Client: The target is 16S rRNA (guanine(966)-N(2))-methyltransferase RsmD from an unclassified Acetobacteraceae bacterium: MSLRISGGSFKNLHLNTPPGRETRPTSERARSAIFDMLRFASWGGETLFTGTVLDGFAGTGALGLEALSRGCASAYFFEKNAKALKALTMNIERCKMAEKVRLFASDILRPPIFKKSWGMPLPNLIFLDPPYGKNLIPKSLAALKKAGWLEHPDLLIVGETGEDEIFKNVLSADNLLEERRFGAAMVRFWHPNKS

The starting nanobody, numbered sequentially, is: QVQLVESGGGLVQPGRSLRLSCAASGYSSYFNISAWYRQAPGKQRELVASIFDNGITLYADSVKGRFTISRDNGKNTVYLQMNSLKPEDTAVYYCNVDLKRYWGQGTQVTVSS

Here is the predicted structure of the unmutated complex.
């Protein structure tokens, strides 16, 4: 099963995957649908793709690289697994986007404190696609907030869980923009800094 | 501006060792990712080894067990220890930091009897 960028400036570019890591059957179609929603839903728009994305559980980097392909100016990637880092590094190189990327070989649960000195802005778009069933989205959000990553006023967060996973009180229902099933995944969209 | 200067290349016999160094200047923070690439005549530039800020290293299959990448963050210097050199290791070796953002000018390694 192949994993490809589904749209934008490097559409159809094939992404390397780590050994022993399987691509979910609907990931390319689900990713395309997620990005269509980000662009065309009433709460979305093209301005989401003019800023900086954070891919918090990068794996191959499919979500962050898709965002770059579709117009985002820069990307942060977090990935701690050595096999995934190898694939991610190769994929960033193949997309010729390395100068727009900061890659942290670290656990998103222990992120560095955000620094303007890196020359890249706060993210306005964050993807959290952790391993299912480990309550990692709430933990990641708490860690990112403490480290100053969640401060963009127009921040939008996309969280992906398994269909049976129940969130603990991480985000107010008032901040939830949409919840939608894609195959075996449940995807939620939040605007956490809604005033 | 960032400048990367490679050193340590040369002509050596098969089976010998070389140690490449890459000194960085003009950079106010340490690098998240440092790497060595190489380019043989008529071939595309290829990744040899990478080292991340948390100490994780990656190697091309062709050099595993023979090459070791390391870093001295206090001196902003990246090293490549190359043991058991083979003629197929002959190439210009380039230092790279931050995923192709900054490159050195390269140092020639020639492995020939």
């Amino acid at each position: 099963m192949s994993l490809r960028i589904s749209g934008g400036s490097f559409k159809n570019l094939h992404l390397n995957t780590p050994p022993g890591r399987e691509t979910r059957p609907t990931s390319e179609r689900a990713r395309s649908a997620i990005f269509d929603m980000l662009r065309f839903a009433s709460w979305g728009g093209e301005t989401l793709f003019t800023g900086t994305v954070l891919d918090g559980f990068a794996g191959t980097g499919a979500l962050g690289l898709e965002a770059l392909s579709r117009g985002c100016a820069s990307a942060y990637f977090f990935e701690k697994n050595a096999k995934a880092l190898k694939a991610l590094t190769m994929n960033i190189e193949r997309c010729k986007m390395a100068e727009k990327v900061r890659l942290f070989a670290s656990d998103i649960l222990r992120p560095p404190i955000f620094k303007k000195s890196w020359g890249m802005p706060l993210p306005n778009l964050i993807f959290l696609d952790p391993p299912y069933g480990k309550n990692l989205i709430p933990k990641s959000l708490a860690a990112l907030k403490k480290a100053g990553w969640l401060e963009h006023p127009d921040l939008l967060i996309v969280g992906e869980t398994g269909e049976d996973e129940i969130f603990k009180n991480v985000l107010s229902a008032d901040n939830l923009l949409e919840e939608r099933r894609f195959g075996a995944a449940m995807v939620r969209f939040w605007h956490p800094n809604k005033s | 501006q960032v400048q990367l200067v490679e050193s340590g290349g040369g002509l050596v016999q098969p089976g010998r060792s070389l140690r490449l160094s890459c000194a960085a200047s003009g950079y106010s923070s340490y690098f998240n990712i440092s790497a060595w690439y190489r380019q043989a005549p008529g071939k595309q530039r290829e990744l040899v080894a990478s080292i991340f800020d948390n100490g994780i290293t990656l190697y091309a299959d062709s050099v595993k067990g023979r090459f070791t990448i390391s870093r001295d963050n206090g001196k902003n210097t990246v090293y490549l220890q190359m043991n058991s050199l083979k003629p197929e290791d002959t190439a210009v070796y380039y230092c790279n930091v931050d995923l192709k953002r900054y490159w050195g000018q390269g140092t020639q390694v020639t492995v020939s009897s």

Consultant: All structures here are computed models, and the binding outcomes are predicted from them rather than measured.

Client: Categorise a step swapping the binder's Leu58 to Tyr, Lys100 to Glu and Arg101 to Trp.

Consultant: Strongly affinity-reducing, by prediction. Leu58 originally rests on target Lys86, Lys100 on target Glu93 and Ala98, and Arg101 hydrogen-bonds to the target backbone. The variant has no reliable placement, and no single swap can be blamed. The start remains our working design.

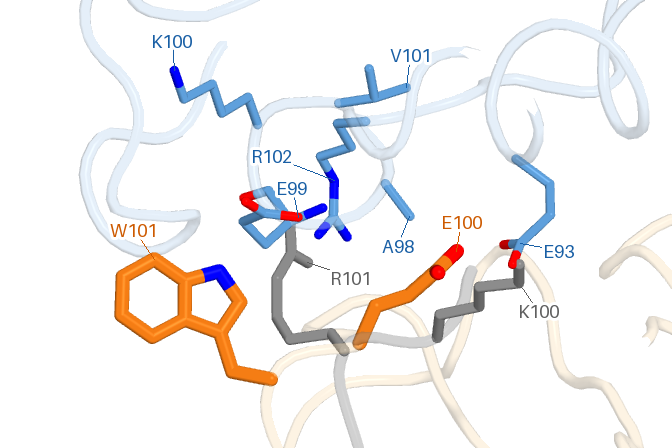
Arg101 to Trp and Lys100 to Glu near target Glu93, Ala98 and Arg102, with old side chains gray, new ones orange and target residues blue. Only one of the repeated predictions is pictured each time, with dashes for its possible hydrogen bonds; the description keeps to bonds found in a majority of the models.

Client: Does it bind better with Phe31 to His, Leu99 to Pro and Lys100 to Glu?

Consultant: Yes, far better in the prediction, and this becomes the working design. The binder repositions. In CDR3, Leu99 lay against target Ile92, Ala98 and Val101; Pro99 instead meets Phe104 and Trp118 and makes a backbone hydrogen bond to Arg102. Glu100 also reaches Trp118, while neither residue at binder position 31 makes lasting contact. Proline's ring suits aromatic surfaces, though these swaps share the credit.

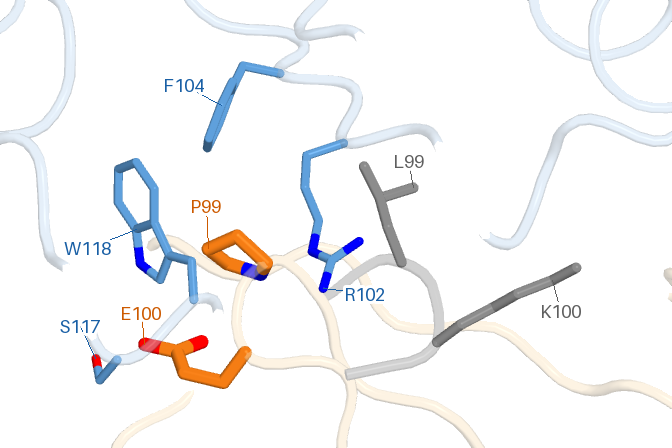
Leu99 to Pro and Lys100 to Glu by target Arg102, Phe104 and Trp118, with the old binder overlaid on the new pose.

Client: Would Ile33 to Phe, Ile56 to Ser and Arg101 to Pro hurt?

Consultant: Yes, they're predicted to hurt badly, leaving no dependable pose. Ile33 only grazes the target, but Ile56 covers target Ala82 and Leu85, and Arg101 bonds to the backbone of target Ala98 and Val101 and pairs with Glu99. Serine offers little nonpolar surface and proline donates no hydrogen bonds, so either could contribute.

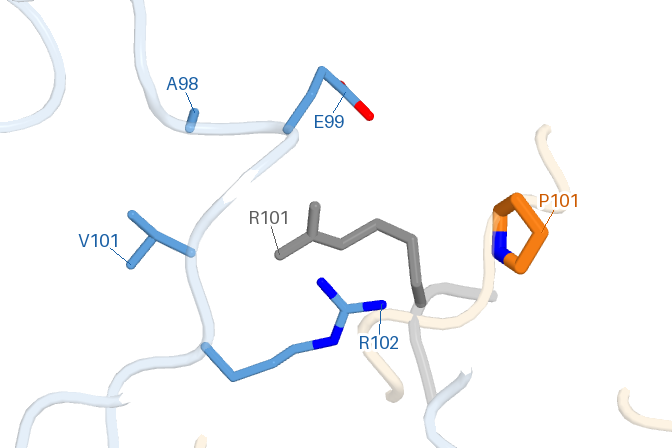
Arg101 to Pro near target Ala98, Glu99 and Val101, overlaid on the earlier pose.

Client: Should Arg101 to Val alone be considered a gain of binding?

Consultant: No, it's expected to lose heavily, and the model cannot settle on a complex. Valine's short nonpolar side chain cannot replace arginine's hydrogen bonds or salt bridge. Those apparently outweigh any repulsion from nearby target Arg102.

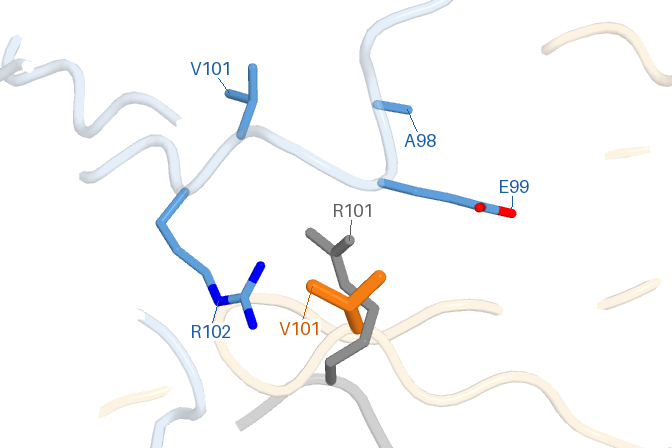
Arg101 to Val beside target Ala98, Glu99, Val101 and Arg102.

Client: Could Leu58 to Ile, Pro99 to Leu and Glu100 to Gly give a tighter hold?

Consultant: No, a looser predicted hold. The binder shifts: Leu99 lies against target Thr89, Ile92 and Leu103, Gly100 just brushes Ala98, and both leave Trp118. Ile58 exchanges target Thr89 for Leu85. Abandoning the aromatic patch may be the cost.

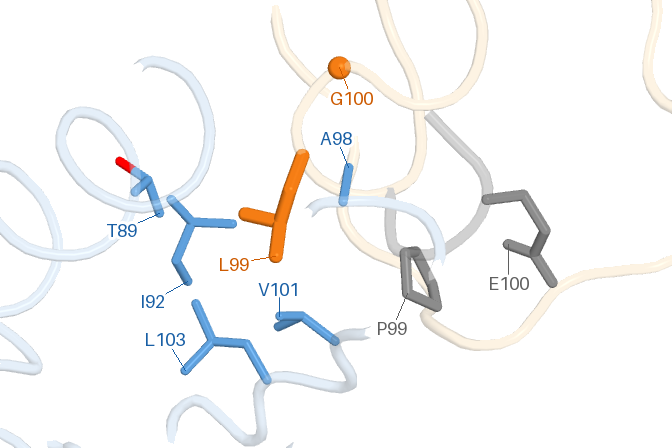
Pro99 to Leu and Glu100 to Gly near target Thr89, Ile92 and Leu103, with the old binder overlaid on the new pose.

Client: Estimate what Ile56 to Leu does to binding.

Consultant: It likely impairs it severely. This CDR2 residue keeps target Ala82 but loses Leu85. The two side chains are equal in size, so isoleucine's branch near the backbone probably supplies the fit against this helix.

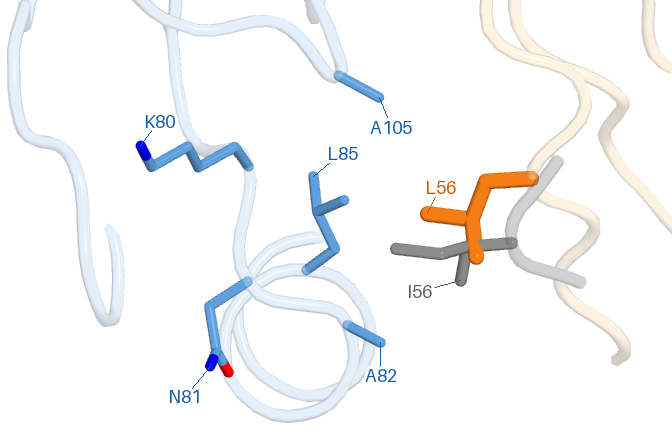
Ile56 to Leu beside target Ala82 and Leu85.

Client: How would you categorise Phe52 to Met?

Consultant: As sharply affinity-reducing in the model. Phe52, also in CDR2, spans target Leu85, Leu103 and Ala105. Methionine misses Leu103, which binder Ile33 picks up. A flexible chain seems a poor substitute for a flat ring bridging helix and strand.

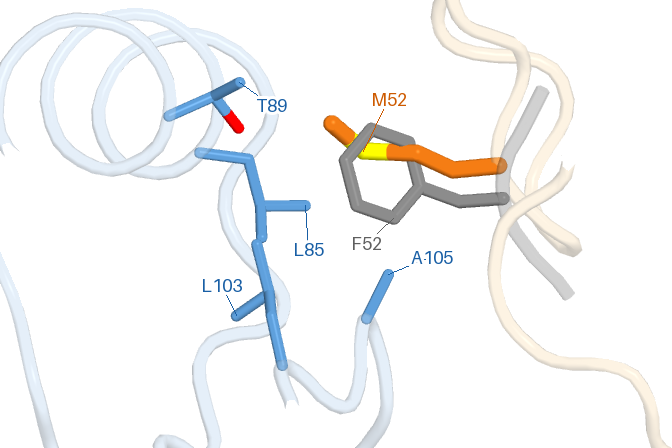
Phe52 to Met among target Leu85, Leu103 and Ala105.

Client: Is binding better with Phe52 to Leu?

Consultant: No, it's predicted to be far worse, with no trustworthy pose. Leucine is nonpolar too, but smaller, which suggests that hydrophobicity alone cannot fill this site.

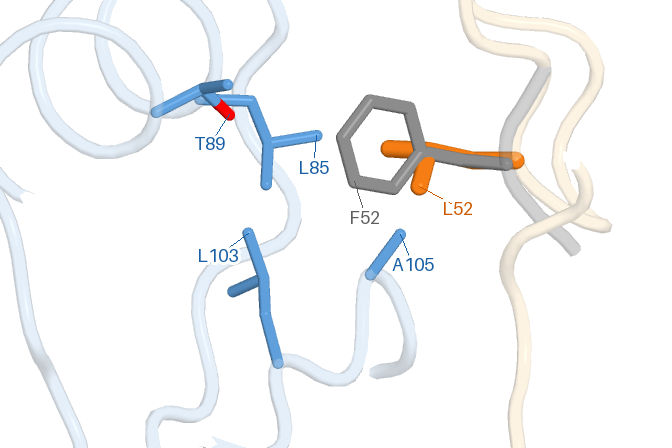
Phe52 to Leu near target Leu85, Leu103 and Ala105, overlaid on the earlier pose.

Client: Would Pro99 to Ile hurt how the binder sticks?

Consultant: Yes, it's predicted to hurt a lot. The pose changes, taking residue 99 from target Arg102, Phe104 and Trp118 to Thr89, Ile92, Glu93 and Ala98. Binder Glu100 loses Trp118 too. Proline's constrained backbone may be what holds the loop by the aromatics.

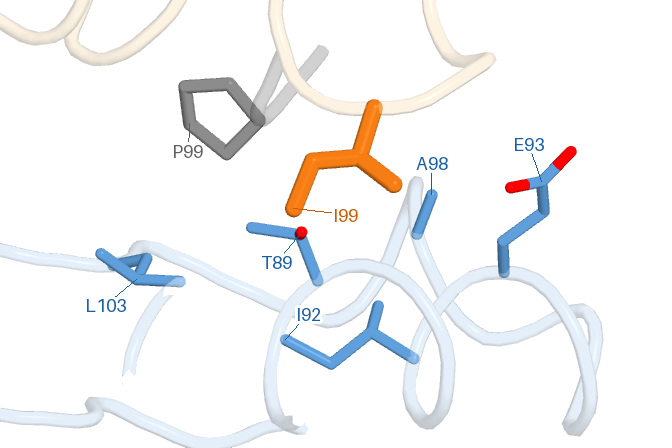
Pro99 to Ile near target Thr89, Ile92, Glu93 and Ala98, with the old binder overlaid on the new pose.

Client: Do Ser29 to Asp, Leu58 to Ile and Glu100 to Arg count as a gain?

Consultant: No, they lose predicted binding. Asp29 gains only a glancing touch on the target, and Ile58 again trades target Thr89 for Leu85. Arg100 leaves target Trp118 for a salt bridge with Glu93, while binder Pro99 loses its hydrogen bond and aromatic contacts. The new charge pair may draw CDR3 away.

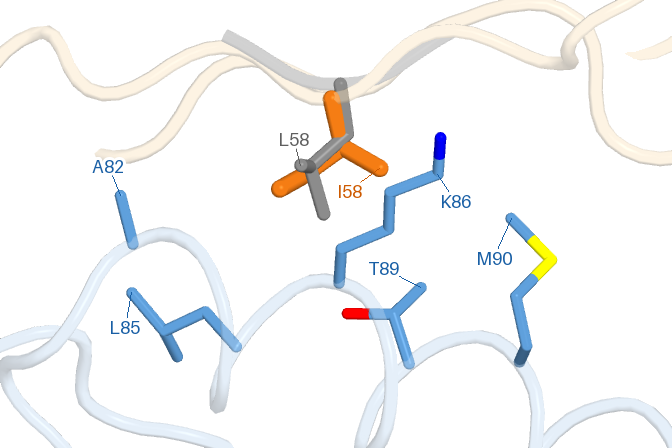
Leu58 to Ile beside target Leu85, Lys86 and Thr89.

Client: Could Ile33 to Arg tighten the hold?

Consultant: Yes, the modelled hold is tighter, so it joins the working design. Ile33, in CDR1, skims target Leu103 and Phe104, whereas arginine has no persistent partner. Binder Tyr37 gains a hydrogen bond to target Glu93, but weaker variants have that too, so the contacts don't really explain the gain.

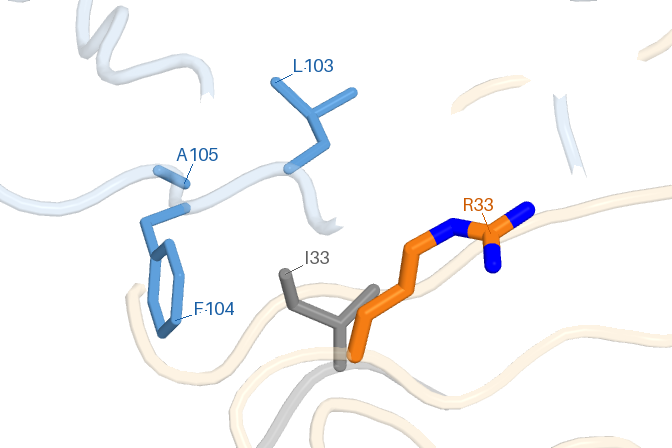
Ile33 to Arg near target Leu103, Phe104 and Ala105.

Client: What's your estimate for Tyr30 to Phe, Asn32 to Thr and Phe52 to Tyr?

Consultant: They likely impair binding. Residue 30 loses target Phe104 and Pro112. Thr32 keeps Phe104 but lacks asparagine's hydrogen bonds to the backbone of target Leu103 and Ala105. Tyr52 retains the ring's contacts and adds a hydrogen bond to target Thr89, so the CDR1 losses are the likelier cause.

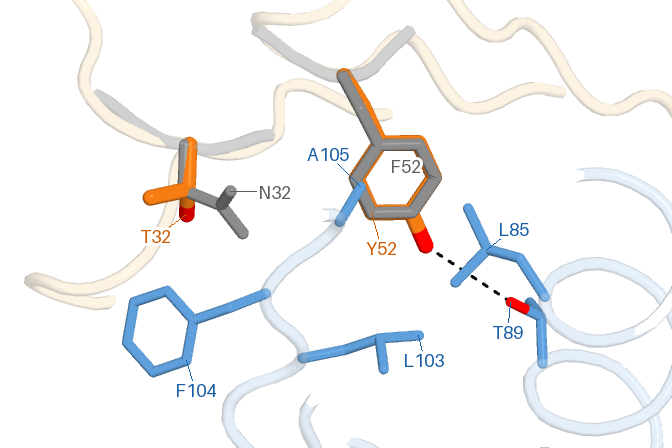
Phe52 to Tyr and Asn32 to Thr near target Thr89, Leu103, Phe104 and Ala105.

Client: Categorise Arg101 to Gly.

Consultant: Affinity-reducing, as computed. The hydrogen bonds to the target backbone at Ala98 and Val101 vanish, and glycine scarcely reaches target Arg102. New contact between binder Trp103 and target Glu99 apparently cannot compensate. As with valine, a long hydrogen-bond donor seems to be missed.

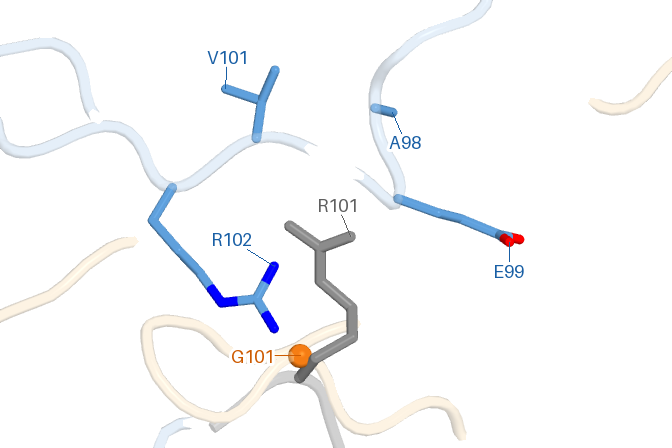
Arg101 to Gly beside target Ala98, Val101 and Arg102.

Client: Does Pro99 to Leu by itself bind better?

Consultant: No, far worse by prediction, and no convincing pose emerges. Restoring the original residue alone suggests that proline, set against target Phe104 and Trp118, matters to the earlier three-swap gain.

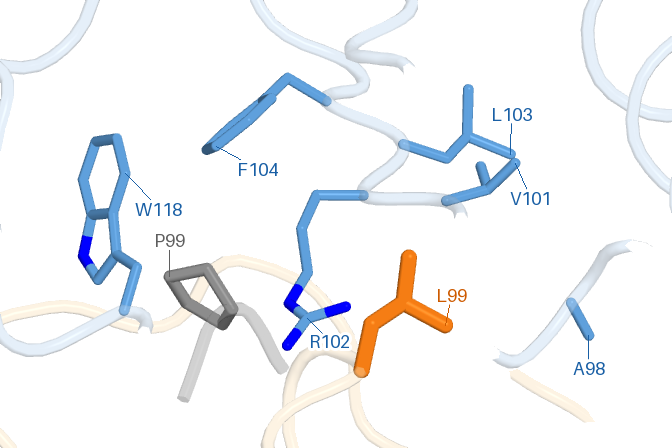
Pro99 to Leu near target Arg102, Phe104 and Trp118, overlaid on the earlier pose.

Client: Would Asn54 to Asp hurt?

Consultant: Yes, it's expected to hurt greatly, and the placement becomes uncertain. Asn54 in CDR2 hydrogen-bonds to the backbone of target Ala105. Aspartate has a similar shape but no amide to donate, and its charge would probably sit badly against a backbone carbonyl.

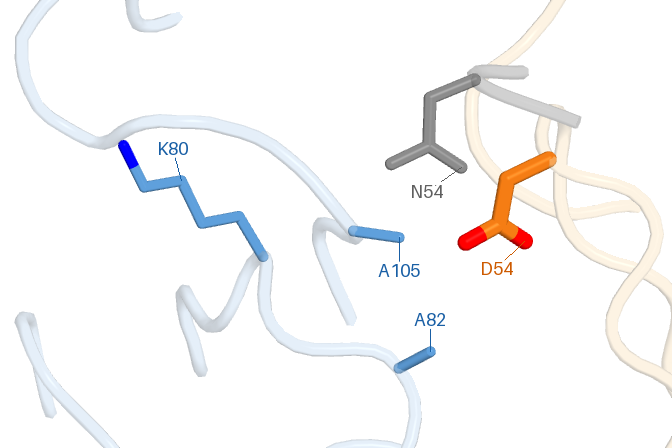
Asn54 to Asp near target Lys80, Ala82 and Ala105.

Client: Is Pro99 to Trp a gain-of-binding variant?

Consultant: No, it's a large predicted loss. The binder moves, putting Trp99 on target Thr89, Ile92, Ala98 and Leu103. New salt bridges form, but binder Phe52 loses target Leu85 and binder Glu100 loses Trp118. As with isoleucine, a larger side chain seems unable to preserve proline's arrangement.

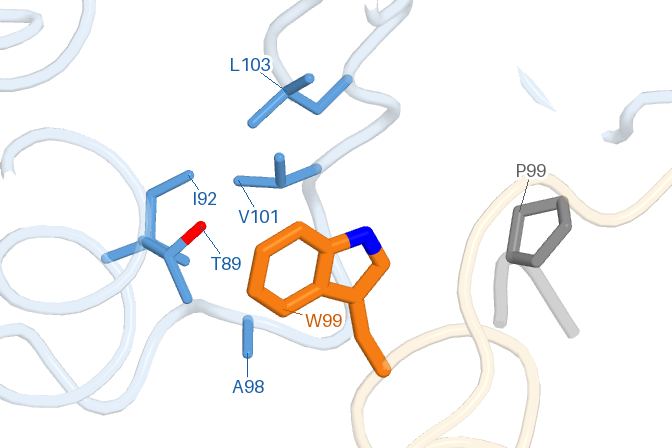
Pro99 to Trp near target Thr89, Ile92, Ala98 and Leu103, with the old binder overlaid on the new pose.

Client: Could Leu58 to Gln, Pro99 to Leu and Arg101 to Leu grip more tightly?

Consultant: No, the predicted grip is far looser, without a credible pose. Leu99 alone already does this, and leucine at 101 cannot supply arginine's hydrogen bonds. The effect of glutamine, replacing a leucine on target Lys86 and Thr89, can't be separated out.

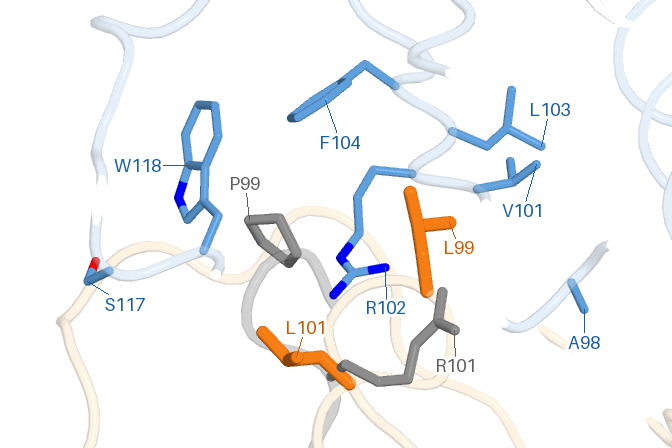
Pro99 to Leu and Arg101 to Leu near target Ala98, Arg102, Phe104 and Trp118, overlaid on the earlier pose.

Client: Estimate the effect of Leu58 to Ile alone.

Consultant: It likely improves binding, and we keep it. Isoleucine retains target Lys86 and Thr89 and adds Leu85, plausibly fitting the helix more fully. The earlier losses involving this swap therefore probably come from its companions.

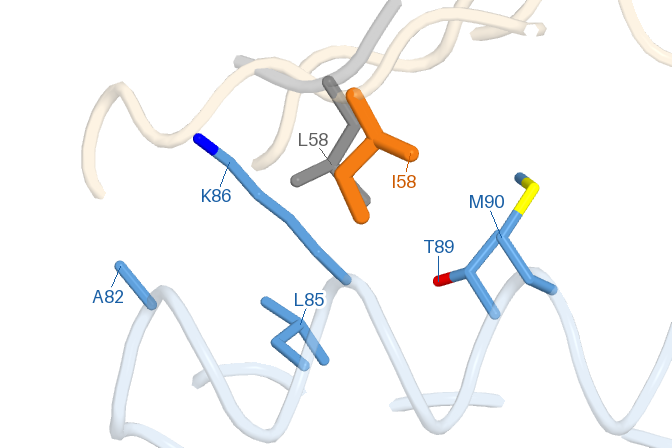
Leu58 to Ile against target Leu85, Lys86 and Thr89.

Client: Which design is best overall?

Consultant: The one carrying His31, Arg33, Ile58, Pro99 and Glu100, predicted to bind far better than the start, with a confidently modelled interface: QVQLVESGGGLVQPGRSLRLSCAASGYSSYHNRSAWYRQAPGKQRELVASIFDNGITIYADSVKGRFTISRDNGKNTVYLQMNSLKPEDTAVYYCNVDPERYWGQGTQVTVSS

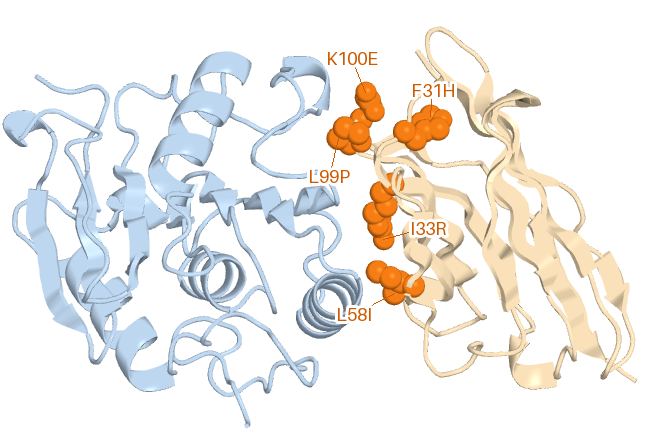
The final complex, with the target pale blue, the binder pale orange and side chains that differ from the start as orange spheres.

Client: What does this target want from a binder?

Consultant: The predictions favor close nonpolar packing around target Leu85, from a ring at binder position 52 and isoleucines at 56 and 58. They favor Pro99 against target Phe104 and Trp118, with Glu100 alongside, and hydrogen-bond donors for the target backbone: Arg101, Asn54 and probably Asn32. Arg33 helps for unclear reasons.

They disfavor aliphatic side chains at 52, leucine at 56, aspartate at 54, and replacing Pro99 or Arg101. New salt bridges don't appear to repay moving CDR3 off the target's aromatic patch.